# A minibinder for a bacterial CoA-binding domain-containing protein

The starting design is a 66-residue minibinder that rests an N-terminal loop and two helices against its target, a bacterial CoA-binding domain-containing protein. The structures and binding effects described here, however plausible, are computed predictions, not measurements.

Target sequence: MPNIKGDDGALKTIFSNSKIIAVVGHSEKSSRASYQVAKFLQAVGYRVYPVNPMVKQIDGQRCYPSLEAIPEPVDIVNVFRHPDYLPEIVESAIAIRAATLWTQLKIYHPVAEKRAIEAGLNVIMDACIQIEYQRLGISQK

Starting design: SESYYISPELNMAMLMAMAEFLMAEGRKMRESGLASPEERAKNRRQIRQVLAMMREFAKEEAEAAQ

A model of the two together, with the target as the first chain:
Amino acid sequence: MPNIKGDDGALKTIFSNSKIIAVVGHSEKSSRASYQVAKFLQAVGYRVYPVNPMVKQIDGQRCYPSLEAIPEPVDIVNVFRHPDYLPEIVESAIAIRAATLWTQLKIYHPVAEKRAIEAGLNVIMDACIQIEYQRLGISQK
Amino acid sequence: SESYYISPELNMAMLMAMAEFLMAEGRKMRESGLASPEERAKNRRQIRQVLAMMREFAKEEAEAAQ
């Protein structure tokens, strides 16, 4: 069952081919991991869509209430939500035809993983996208 | 419920993992002896940033408990 965490070649390809990242569970608080990772992704050249139904704006940027509300195709769905919500998020990622589902450290759900793999998504769980970017020496966009 | 966000424990665990990664990178730089002064300085700045985030998060949690 191909969770591609640790497949450096596949990860490099995903980073190279991706432009649009949705951060699900993006917080407006700068002390939260989701905020820092989102700022990092923007700084290295990705277009970041924050998804959080509790927040209207983050740093003056519109925050979207759902994945379905994002006005362009999403390459990576990067998840900072409790694992119990992963099945729902996976269904939304499938519905919008996202290419990759990527959950942050400590966020893992085996049923959601299987569902996403069967649907043809690239799946990474329990890994920090910022850490992997830096570890692999990815060139800025 | 109000628990849209990850738990405070999970957020701290994520920050700790980020700090652990960066500290391990710094150790590799010291052991290899190949890192430039600029690479070492960047690593130190990133570590300080994550530690500051951990301190700020702890402060926010203490304030929320008031």

In the binder's loop, Y4, Y5 and I6 lie against target loops around N52 and R81. Helix 1 runs past target A33 and Q104 toward I131, while helix 2 meets target S31, R32 and Q36.

## Q to H at position 46

Q: What does Q to H at position 46, in helix 2, do?

A: Predicted affinity increases, and the mutation is carried forward. The glutamine only grazes target Q134, whereas histidine hydrogen-bonds to Q130 and Q134 and rests against Q130 and I131. A ring with polar nitrogens seems to suit this partly polar target helix.

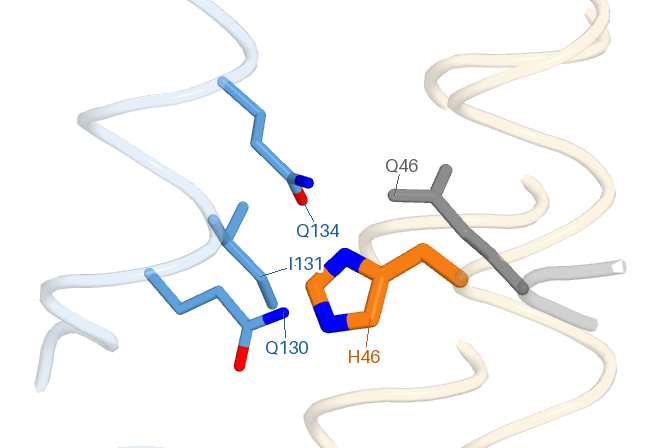
Q to H at position 46 beside target Q130, I131 and Q134, with the old side chain gray, the new one orange and target residues blue. The close-ups each come from a single predicted structure, whose polar contacts are dashed; the description keeps to bonds found in a majority of the models.

## M to Q at position 14

Q: How does M to Q at position 14, in helix 1, fare?

A: It is predicted to boost binding and joins H46 in the best design so far. Methionine lies against target A33, F80, Q104 and I107. Glutamine touches A33 and L105 and hydrogen-bonds to Q104 and the backbone of L105. Its amide probably satisfies polar groups that methionine can only cover.

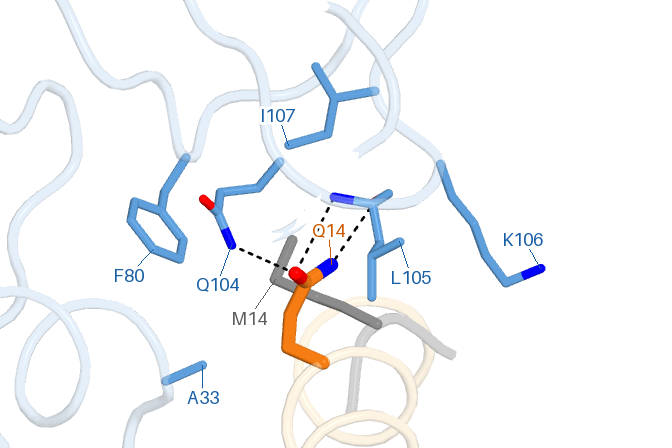
M to Q at position 14, with target A33, F80 and Q104 through I107.

## K to Q at position 42

Q: What follows from K to Q at position 42, in helix 2?

A: Predicted affinity is about the same, so K42 stays. The lysine just brushes target Q140, and glutamine finds no lasting contact, so little seems to be at stake.

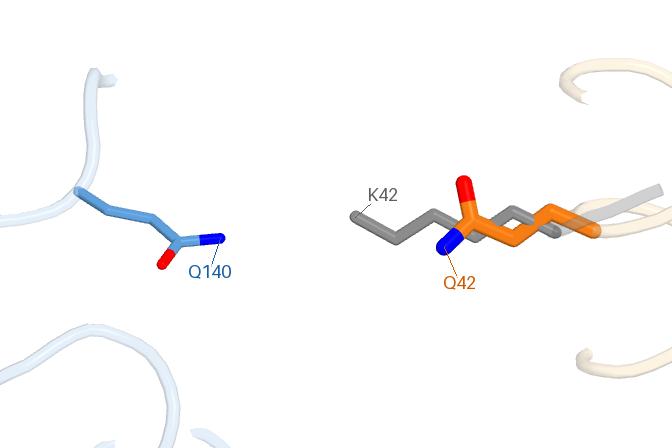
K to Q at position 42, near target Q140.

## I to Q at position 6

Q: What about I to Q at position 6, in the binder's loop?

A: This design is expected to be a far weaker binder and is set aside. Isoleucine sits against target F80 and R81, and its backbone hydrogen-bonds to R32. Glutamine keeps only the F80 contact. A branched hydrocarbon likely fits the aromatic ring and the arginine's carbon stem better, which may also steady the loop.

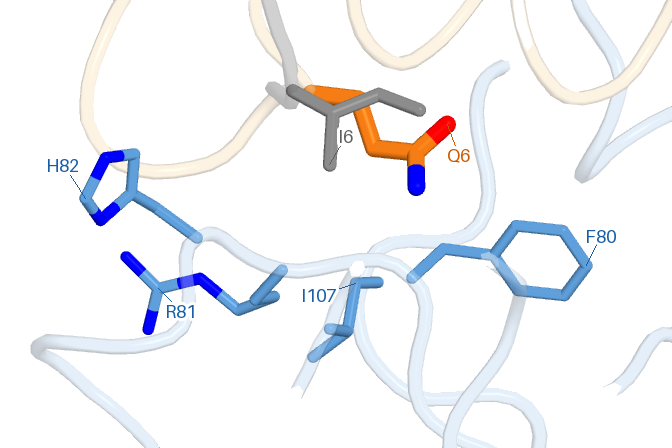
I to Q at position 6, with target F80, R81, H82 and I107.

## E to N at position 56

Q: Does E to N at position 56, in helix 2, change binding?

A: It is predicted to be tolerated, without benefit, and E56 remains. Glutamate leans on target S31, which the shorter asparagine hardly reaches. Neither that contact nor the charge appears important.

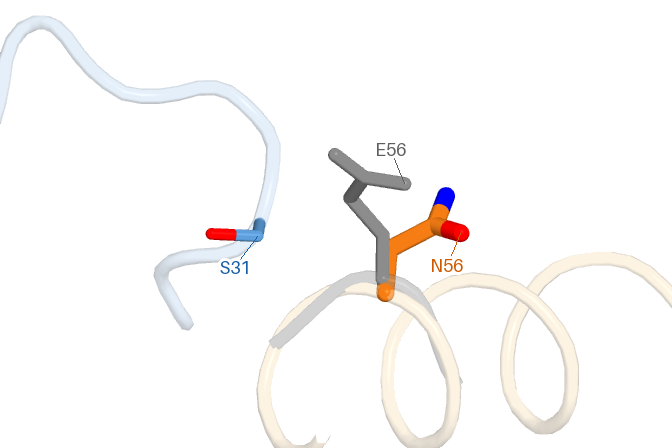
E to N at position 56, beside target S31.

## F to Q at position 57

Q: What happens with F to Q at position 57, in helix 2?

A: Predicted affinity holds roughly steady, and F57 is retained. Packing against target R32 gives way to a hydrogen bond with it. Nearby, binder M53 gains contact with target S31 while binder E60 loses its hydrogen bond there. These exchanges may cancel out.

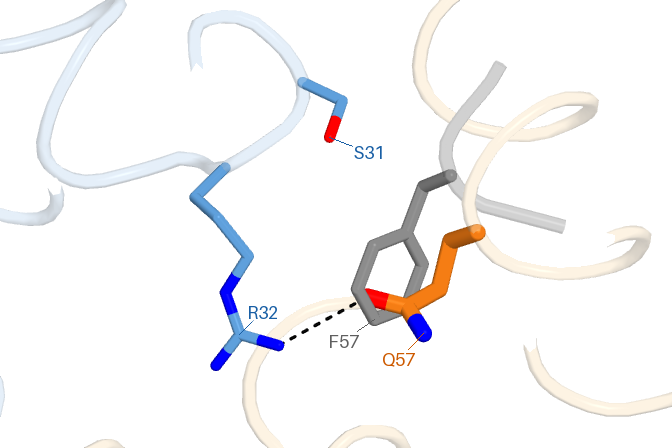
F to Q at position 57, with target S31 and R32.

## Q to V at position 14

Q: How does Q to V at position 14 compare with the best design so far?

A: Predicted affinity decreases, so Q14 stays. Valine touches target A33 and Q104, but its short, nonpolar side chain cannot hydrogen-bond to Q104 or the L105 backbone, a likely reason for the drop. Binder Y5 also loses a hydrogen bond to target E28.

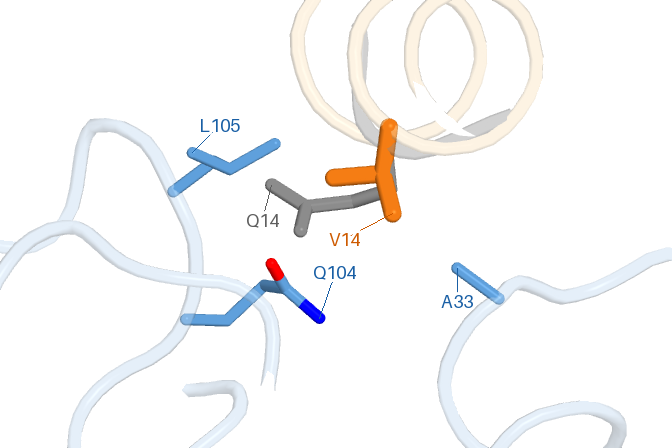
Q to V at position 14, with target A33, Q104 and L105.

## Y to H at position 4

Q: What is the effect of Y to H at position 4, in the loop?

A: The design is expected to bind about as well, and Y4 is kept. Tyrosine contacts target G25, N52, P53, M54 and R81, hydrogen-bonds to the V51 backbone, and bonds through its own backbone to R81. The smaller histidine still meets P53 and M54 and makes a backbone hydrogen bond to N52. Binder S3 takes over the bond to R81, which may help compensate.

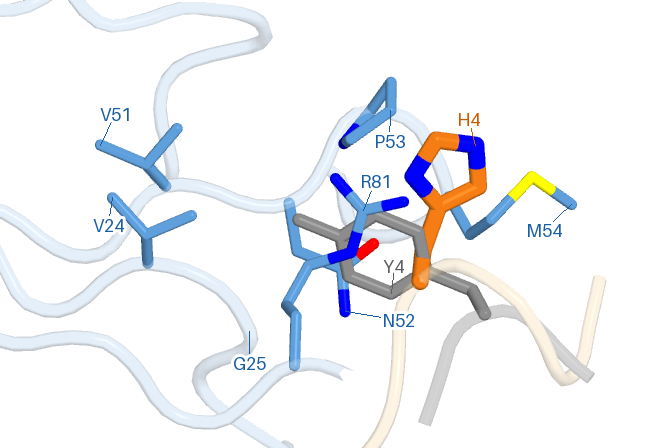
Y to H at position 4, with target G25, V51 through M54, and R81.

## Y to K at position 4

Q: And Y to K at position 4?

A: This is predicted to be highly damaging and is not adopted. Lysine makes no stable contact, the binder shifts on the target, and binder Y5 loses its hold on target S27, E28 and N52. Taken with the histidine design, this suggests that a flat ring here anchors the loop where a flexible, charged chain cannot.

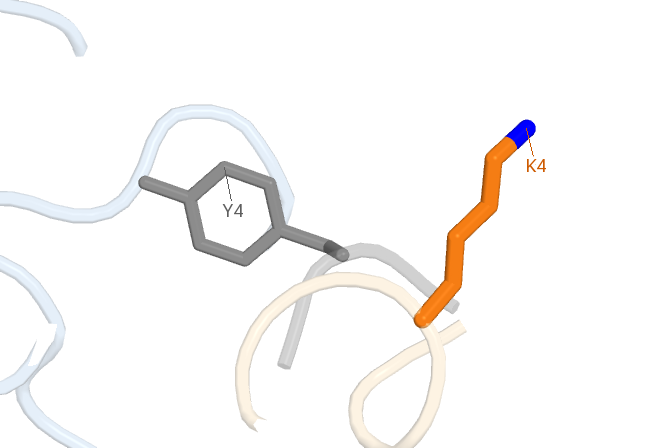
Y to K at position 4, with the old binder laid onto the new pose.

## Q to H at position 14

Q: Where does Q to H at position 14 lead?

A: It is predicted to diminish binding, and glutamine stays. Histidine fits against target A33, F80, Q104 and L105 but forms neither of glutamine's hydrogen bonds. Polarity alone seems insufficient, perhaps because the rigid ring cannot place its nitrogens where the amide reaches.

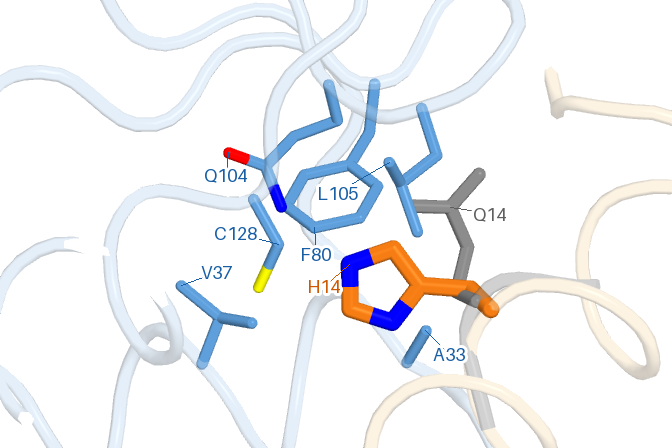
Q to H at position 14, among target residues including A33, F80, Q104 and L105.

## E to V at position 61

Q: What does E to V at position 61, late in helix 2, do?

A: Predicted binding is essentially unchanged, so E61 remains. Glutamate only skims target R32, and valine has no persistent contact. The opposite charges apparently contribute little when they meet so loosely.

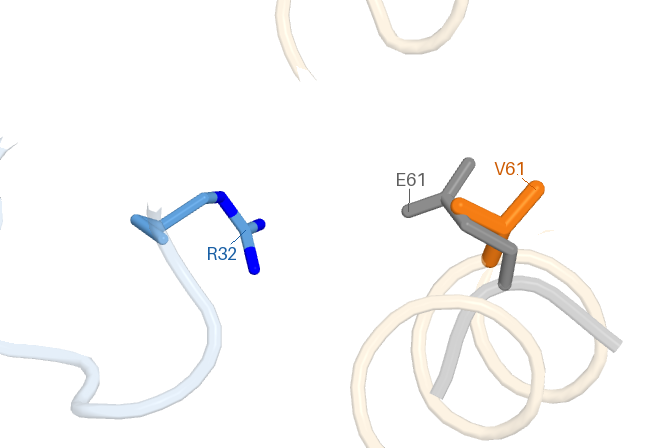
E to V at position 61, near target R32.

## F to K at position 57

Q: How does F to K at position 57 fare?

A: Predicted affinity decreases sharply, and the mutation is dropped. Phenylalanine lies against target R32, but the lysine design cannot be placed reliably on the target, leaving no new contacts to interpret. Since neutral glutamine is tolerated, repulsion from R32 is a more plausible cause than loss of the ring.

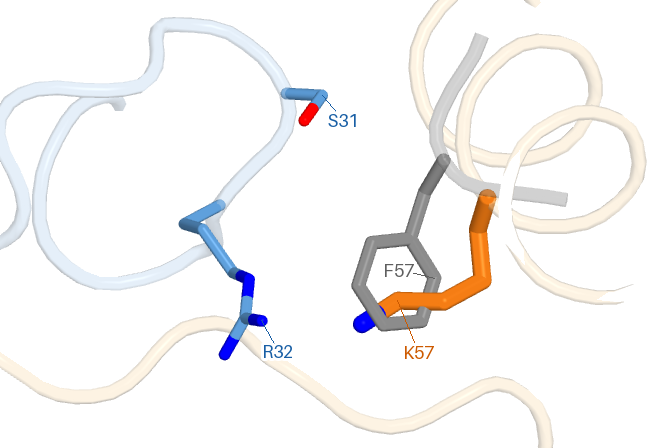
F to K at position 57, laid onto the earlier design's pose beside target S31 and R32.

## Q to L at position 14

Q: What comes of Q to L at position 14?

A: The design is expected to be a much weaker binder, so Q14 is kept. Leucine contacts target A33, Q104 and L105 but, like methionine, valine and histidine, lacks glutamine's hydrogen bonds. The contacts do not explain why it costs more than valine or histidine.

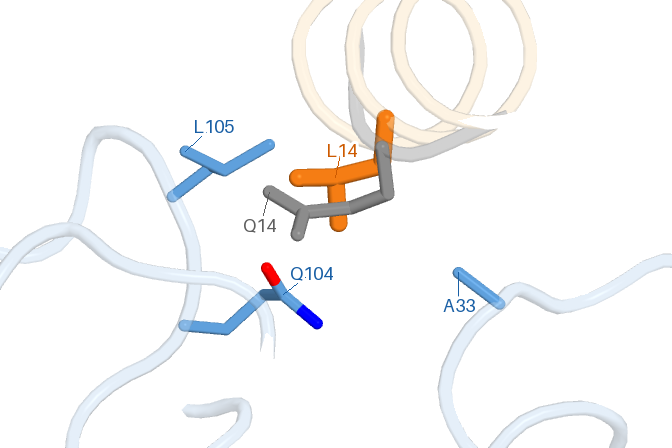
Q to L at position 14, with target A33, Q104 and L105.

## M to I at position 53

Q: What about M to I at position 53, in helix 2?

A: It is predicted to be advantageous, and this becomes the best design so far. Isoleucine keeps methionine's contact with target Q36 and adds S31, which binder F57 now touches too. The stiffer, branched side chain may seat helix 2 more snugly against this target loop.

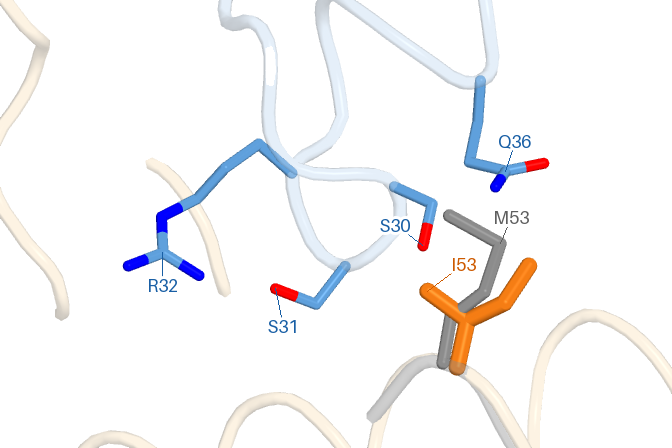
M to I at position 53, with target S30, S31, R32 and Q36.

## L to I at position 15

Q: Does L to I at position 15, in helix 1, alter binding?

A: Predicted affinity stays about level, and L15 is retained. Leucine rests on target A33, while its isomer only brushes S31 and A33, suggesting that close packing here is not critical.

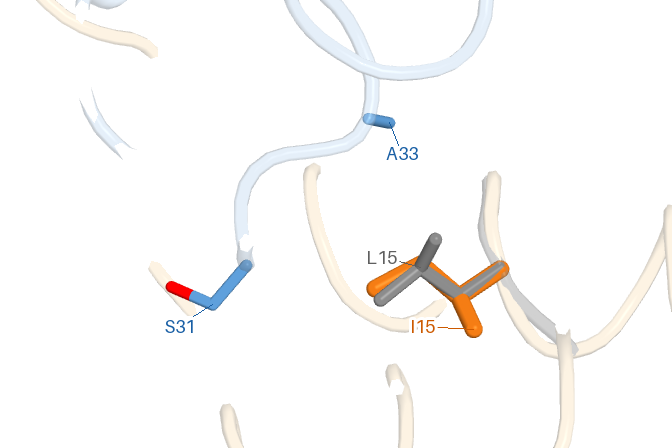
L to I at position 15, with target S31 and A33.

## L to R at position 22

Q: What is the effect of L to R at position 22, in helix 1?

A: It is predicted to be neutral and is not carried forward. Both side chains scarcely reach target Q134, which probably explains why adding a charge matters so little.

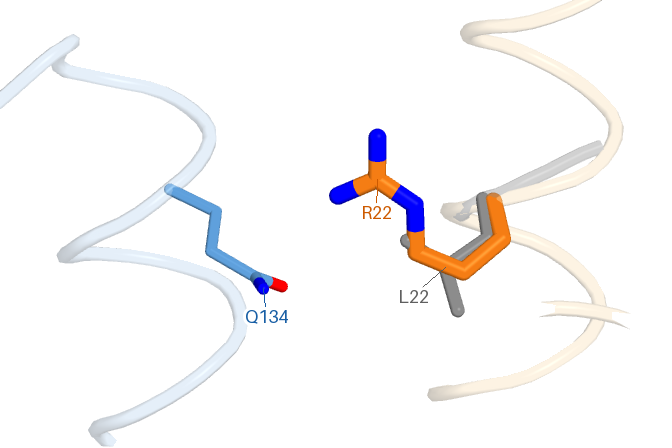
L to R at position 22, near target Q134.

## The final design and what the target favors

The best design overall combines Q to H at position 46, M to Q at position 14 and M to I at position 53. It is expected to be a far stronger binder than the start, and its interface is modelled with confidence.

Final design: SESYYISPELNMAQLMAMAEFLMAEGRKMRESGLASPEERAKNRRHIRQVLAIMREFAKEEAEAAQ

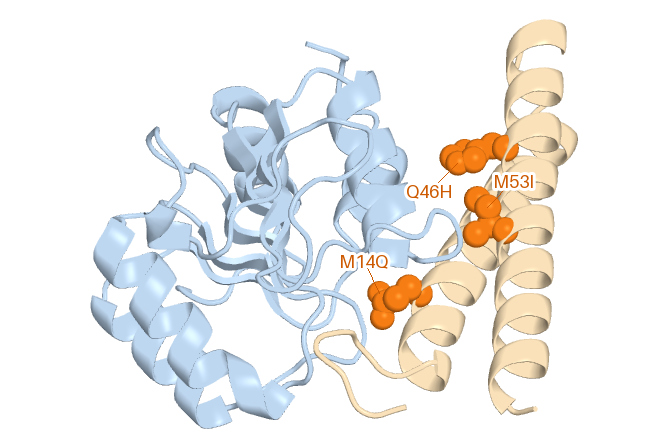
The final complex, with the target pale blue, the binder pale orange and the mutated side chains Q14, H46 and I53 as orange spheres.

The predictions favor a binder loop anchored by a ring at position 4, tyrosine or histidine, against target P53 and M54, and by hydrophobic I6 against target F80 and R81. At position 14 they favor glutamine over every alternative tried, apparently for its hydrogen bonds to target Q104 and the L105 backbone.

In helix 2, they favor isoleucine at position 53 and an uncharged residue, phenylalanine or glutamine, at position 57 beside target R32. Histidine is preferred at position 46, although its contacts are not among the steady ones in the final model, so the reason is less certain. Positions 15, 22, 42, 56 and 61 each tolerate the one mutation tried.

The predictions argue against lysine at position 4 or 57, glutamine at position 6, and side chains at position 14 that pack without hydrogen-bonding.